# Shaping a minibinder against an Escherichia tail fiber assembly protein

A tyrosine stands out on this tail fiber assembly protein from Escherichia: a helix of the starting 79-residue minibinder lies against it, hydrogen bonding to both its side chain and its backbone.

Target sequence: MMKYLYVNNLAYPYELQSLYVEKGEWPEEKGVDIDEVIFREYFYDTPPEGKYRCVGEDGLPAWADIPPPTREEQIASAETKKQQLINQANEYINSKQWPGKAAIGRL

Starting binder: GMSEEEKKEFVKAARNLFIIFMNPLYKSRRDKVENPEEEYKLQKSYNESAQRFDRTLDERLESGDLTMESVLEYIKSLQ

The two are predicted to dock like this:
């Protein structure tokens, strides 16, 4: 029924517990048990738009809102995309067959 | 052929193998996440990898060309 230990925002299958213990990787923290339905929602299905998985107040997985980017983050992202577009345009121009292209590499 | 019961046990073992290799990788990458947007992208990437893994298993089970060794090689290629 309860097939996973949920702790530190990760799920560990009890079926593999002996292997994890042998490797020294089974969590020692208390955690909470979750079933296959909860595991599927949080660790398999695509997250809901605008949300990411976090540890809820009850120790179970929960969805938290991704805050909107700050002005500084928006400017940095736009500058990165602008540079990517400039690079793509330069690659296109350099790859295009136009009169005189070969003459430019005169050496 | 595999019976339906054998296919279920094979898929279960393959999913467990996927988790064994991917949980440590996810944890290592999560430790480097700096903001919620990166956390979302990482979580989405991991979940969608599990979905692709399941689809690959289903396809190969239908074709009858599947061993646990080949599953392991596929999982290693994701890293």

All structures here are modelled, and their binding effects are predicted, not measured. Each variant makes substitutions in the parent sequence, the best binder so far, and is compared with it.

## The strands around target Leu10 and Tyr52

The first variant combines R30S and Q43E. Binder Arg30 hydrogen bonds to the backbone of target Asn8 and touches Leu10, while binder Gln43 rests against target Tyr52 and Arg53, bonding to the latter's backbone. Predicted binding is far weaker. No reliable pose emerges, perhaps because both backbone bonds are disturbed.

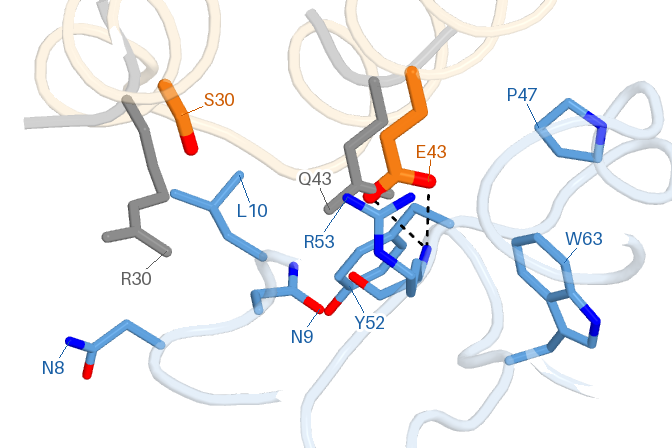
Q43E and R30S near target Asn8, Leu10, Tyr52 and Arg53, with old side chains gray, new ones orange and target residues blue. Dashes in these pictures mark polar contacts in a single prediction; the text follows the consensus of the predictions, so the two can differ.

Next come N35S and Y40S. Binder Asn35 has no lasting target contact, and binder Tyr40 lies against target Pro47 and Ile66. The pair is predicted to improve binding and enters the parent sequence. Ser40 meets target Tyr52 and Ile66, while binder Lys44 leaves target Pro47. A small residue may fit better here, although neither substitution is tested alone.

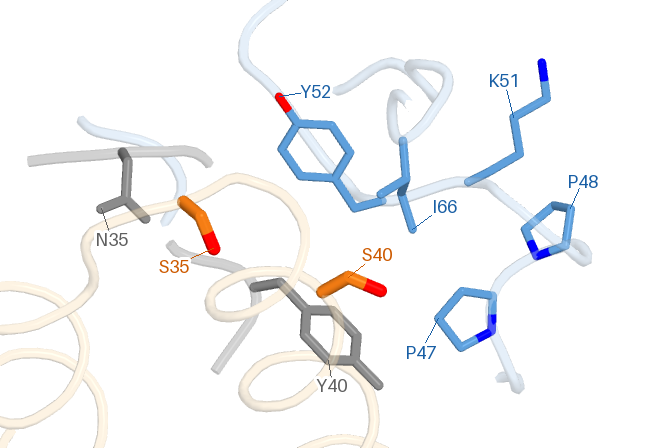
Y40S and N35S, with target Pro47, Tyr52 and Ile66.

Q43V replaces the glutamine bonded to target Arg53, and K76T changes a third-helix lysine outside the interface. This is a much poorer predicted binder. Val43 touches target Tyr52 and Arg53 without the backbone bond, the pose shifts, and binder Tyr26 loses its own bond to Arg53. The glutamine may help hold the binder in register.

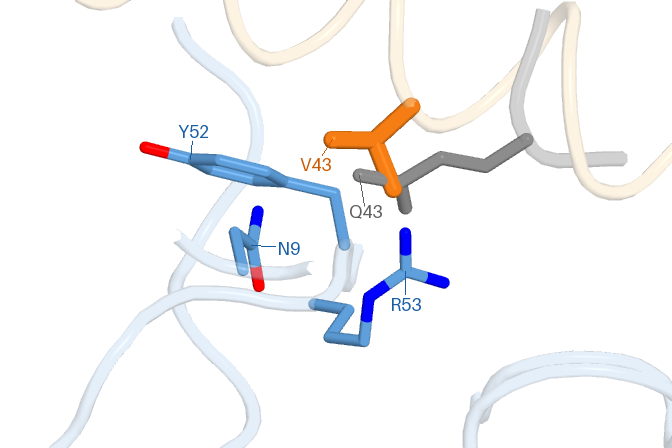
Q43V beside target Asn9, Tyr52 and Arg53.

Q43I alone changes that same partner of target Arg53. It underperforms badly in silico. The binder cannot be placed with confidence, suggesting that a branched hydrocarbon is no replacement for the hydrogen-bonding amide.

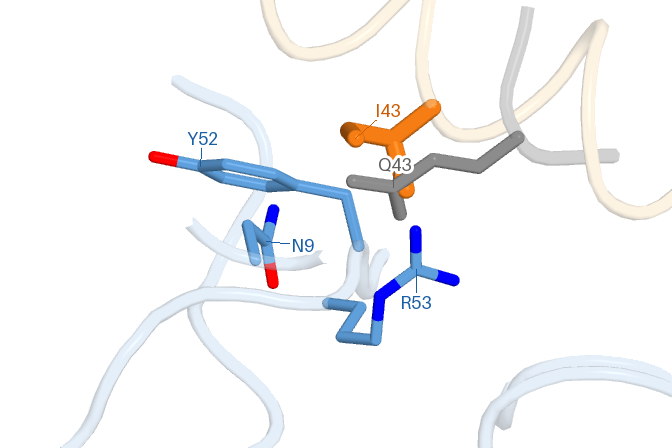
Q43I beside target Asn9, Tyr52 and Arg53.

F21H alters a residue with no stable target partner, while R30Q replaces the arginine that reaches target Asn8 and Leu10. Predicted binding is weaker. The pose moves, and Gln30 only grazes target Asn8 and Asn9, probably lacking the reach to keep the backbone bond.

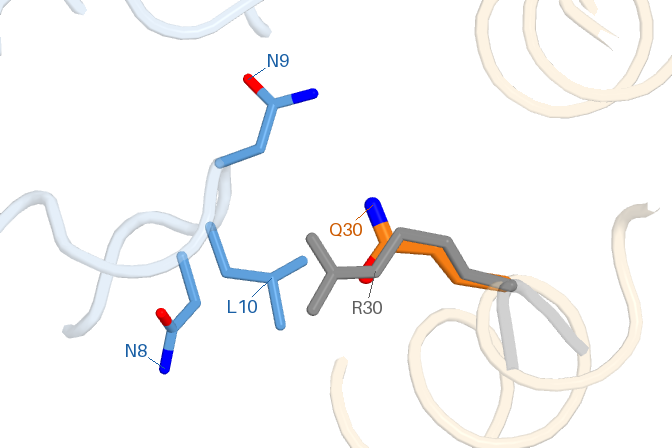
R30Q near target Asn8, Asn9 and Leu10, with the old binder laid onto the new pose.

## The patch around target Leu16 and the polar contacts of both helices

I20R replaces an isoleucine nestled against target Leu16, Leu19 and Tyr20. The substitution is expected to help and is carried forward. Arg20 still touches target Leu16 and Tyr20 and adds a salt bridge to Glu25. Arginine seems to suit this patch because its hydrocarbon stem covers nonpolar surface while its charged tip reaches a nearby acid.

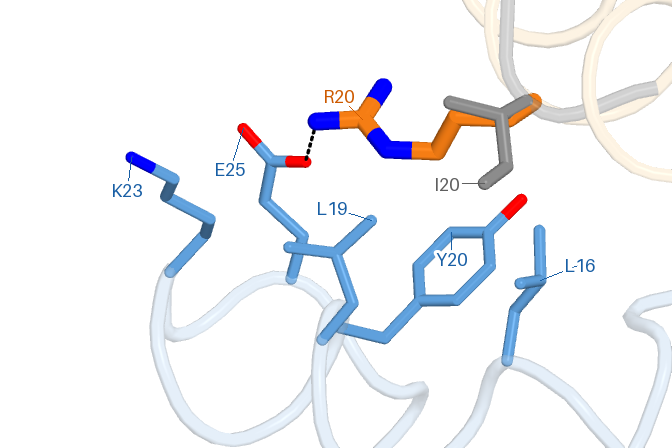
I20R among target Leu16, Leu19, Tyr20 and Glu25.

N23K and E39R arrive together. Binder Asn23 hydrogen bonds to the backbone of target Ala11, and binder Glu39 contacts target Tyr52. They are predicted to impair binding severely. No dependable pose results. Lysine may be too long for the asparagine's backbone bond, though the charge reversal could also contribute.

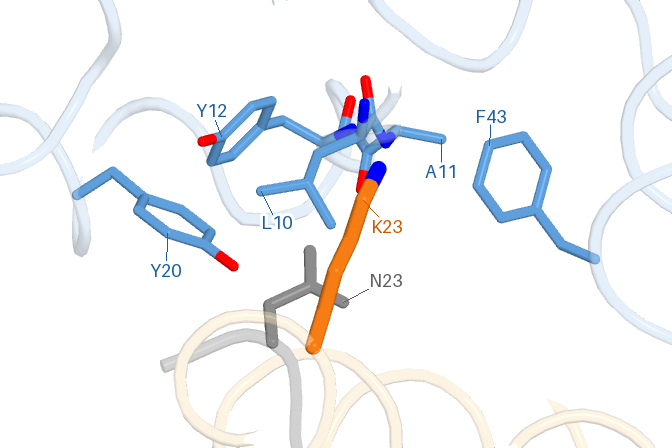
N23K near target Leu10, Ala11 and Tyr12, with the variant laid onto the earlier design's pose.

E39M with Q43I changes two neighbours of target Tyr52, including the glutamine bonded to Arg53. Predicted binding is much weaker. The binder's placement is uncertain, as with Q43I alone, so losing the glutamine may be explanation enough.

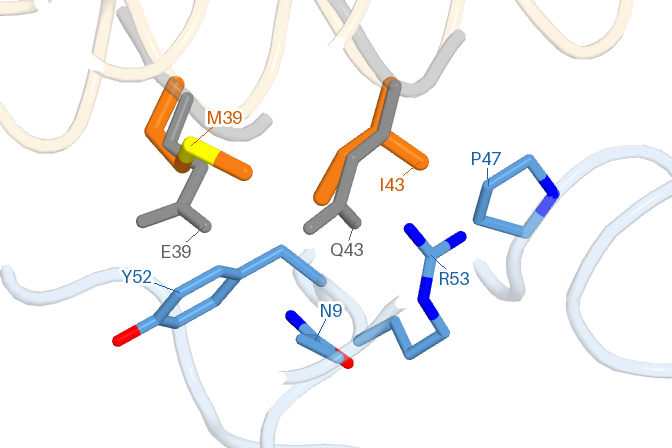
Q43I and E39M near target Tyr52 and Arg53, with the variant laid onto the earlier design's pose.

Another variant pairs N16Q with Q51I. Binder Asn16 sits against target Pro13 and Leu16 and hydrogen bonds to Glu15. Binder Gln51 lies on the prominent target tyrosine, Tyr44, bonding to its backbone and to Thr46. The result is a far poorer predicted binder, with no trustworthy pose. Isoleucine's side chain cannot form those bonds, and the longer amide at position 16 may fit poorly, but the effects cannot be separated.

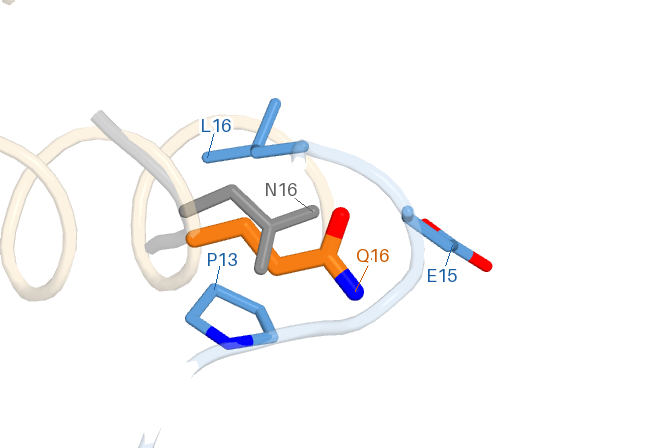
N16Q beside target Pro13, Glu15 and Leu16.

## The end of the binder's first helix and the adjoining loop

D31K reverses the charge of an aspartate that makes no persistent target contact. It is expected to hurt considerably. Lys31 also finds no partner, yet binder Asn47 loses its bond to the backbone of target Tyr42, and binder Asp54 its bond to target Tyr44. Local contacts do not explain these distant losses.

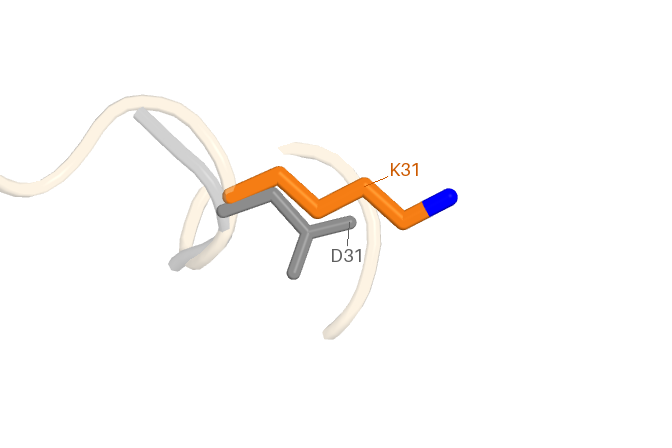
D31K, with no target residue close enough to be drawn.

N23D and R30E put acids in place of the residues bonded to the backbones of target Ala11 and Asn8. The variant greatly underperforms in silico and has no convincing pose. A likely reason is that carboxylates cannot donate hydrogen bonds to backbone carbonyls, as asparagine and arginine can.

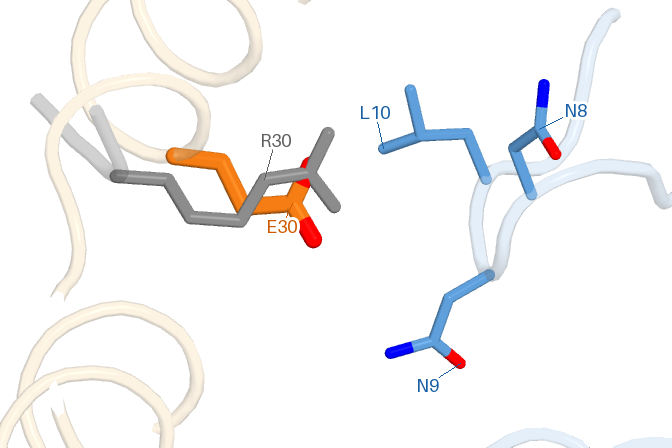
R30E beside target Asn8, Asn9 and Leu10.

V33A in the loop and R60M in the second helix both change residues without a regular target partner. Predicted binding is stronger, and both join the parent sequence. Neither new side chain engages the target, but binder Ser35 now touches target Glu73. The loop may settle differently, though the cause remains unclear.

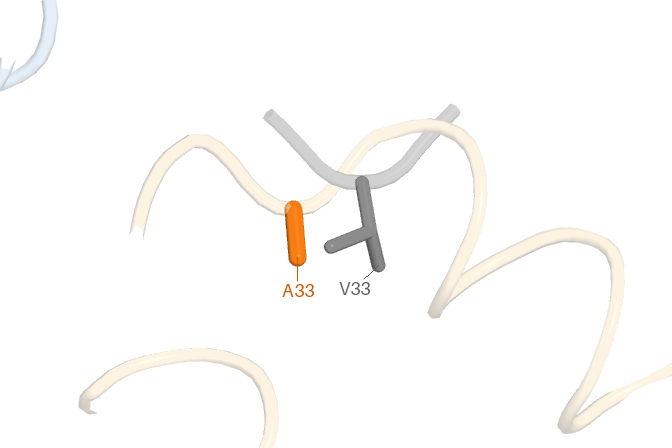
V33A, with no target residue close enough to be drawn.

## The second helix, from target Ile66 to Tyr44

E37Y and S40W introduce aromatic rings. Binder Glu37 only brushes target Ile66 and Pro69, while binder Ser40 sits against target Tyr52 and Ile66. The pair is predicted to impair binding sharply. Tyr37 reaches target Pro67, Pro69 and Glu73, and Trp40 keeps the serine's partners, but binder Pro36 and Tyr46 lose target Tyr52 and Phe43, respectively. The added bulk may unseat the helix.

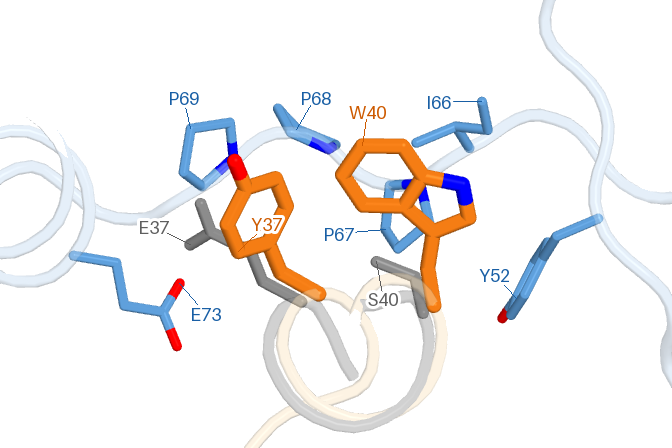
E37Y and S40W near target Tyr52, Ile66, Pro69 and Glu73, with the old binder laid onto the new pose.

E37Y is next paired with K76Q, changing the glutamate that skims target Ile66 and Pro69 and the lysine outside the interface. Predicted binding is essentially unchanged, so the parent sequence stays. Tyr37 rests on target Pro69. Its apparent tolerance here points to Trp40 as the likelier problem in the previous variant.

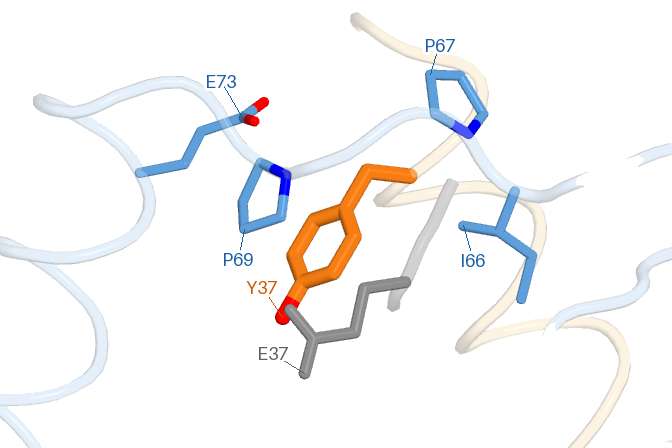
E37Y near target Ile66, Pro67, Pro69 and Glu73.

N16W and Q43Y replace the amides bonded to target Glu15 and the Arg53 backbone. This is a much poorer predicted binder. In a shifted pose, Trp16 touches target Pro13, Glu15 and Leu16, and Tyr43 moves to target Asn9. Both hydrogen bonds vanish, as does the salt bridge from binder Lys12 to target Glu15. The rings probably cannot reproduce the amides' bonding geometry.

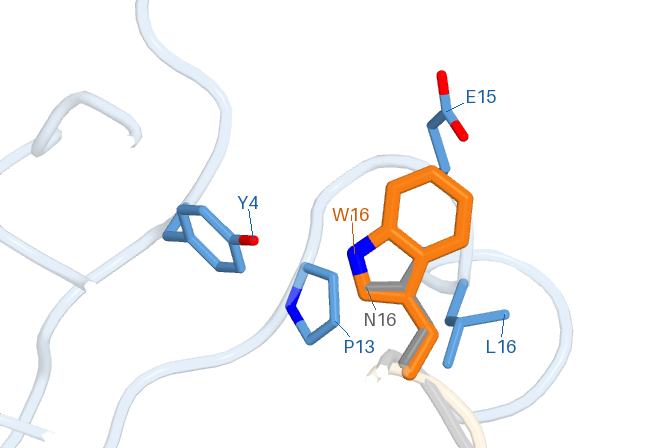
N16W near target Pro13, Glu15 and Leu16, with the old binder laid onto the new pose.

Q51W by itself replaces the glutamine bonded to target Thr46 and the Tyr44 backbone. It is expected to hurt greatly. No reliable pose is found. Together with the variant containing Q51I, this suggests that nonpolar contact cannot make up for the glutamine's hydrogen bonds.

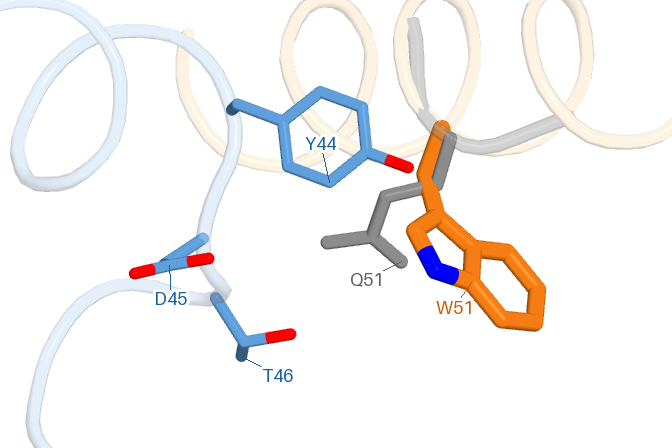
Q51W near target Tyr44, Asp45 and Thr46, with the variant laid onto the earlier design's pose.

## The interface as a whole

The best design carries I20R, V33A, N35S, Y40S and R60M. It is a far better predicted binder than the starting design, and its interface is modelled with confidence.

Final binder: GMSEEEKKEFVKAARNLFIRFMNPLYKSRRDKAESPEEESKLQKSYNESAQRFDRTLDEMLESGDLTMESVLEYIKSLQ

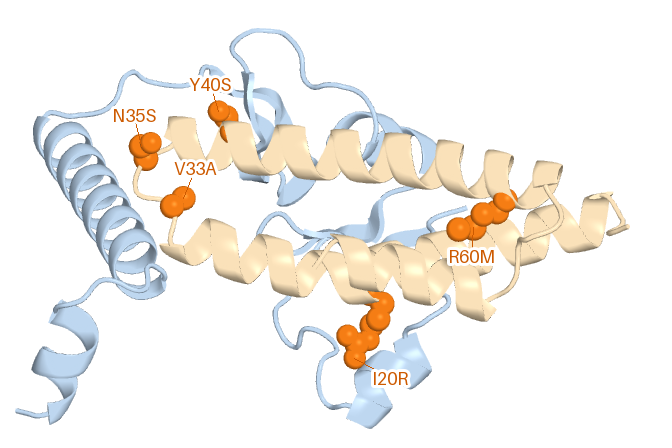
The final complex, with the target pale blue, the binder pale orange and side chains that differ from the start as orange spheres.

The predictions favor polar side chains that hydrogen bond to this target's exposed backbone. The clearest cases are binder Gln43 at target Arg53 and binder Gln51 at target Tyr44, a tyrosine also flanked by binder Asn47, Ala50 and Asp54. On the binder's first helix, Asn23 and Arg30 appear worth keeping for their backbone bonds, as does Asn16 for its bond to target Glu15, although that evidence comes from paired substitutions.

The predictions also favor arginine at binder position 20, joining nonpolar contact to a salt bridge with target Glu25, and probably a small residue at binder position 40, against target Tyr52 and Ile66. They disfavor trading the hydrogen-bonding residues for branched hydrocarbons, large rings or acids. They also argue against lysine at binder position 31, where predicted binding suffers without any direct target contact.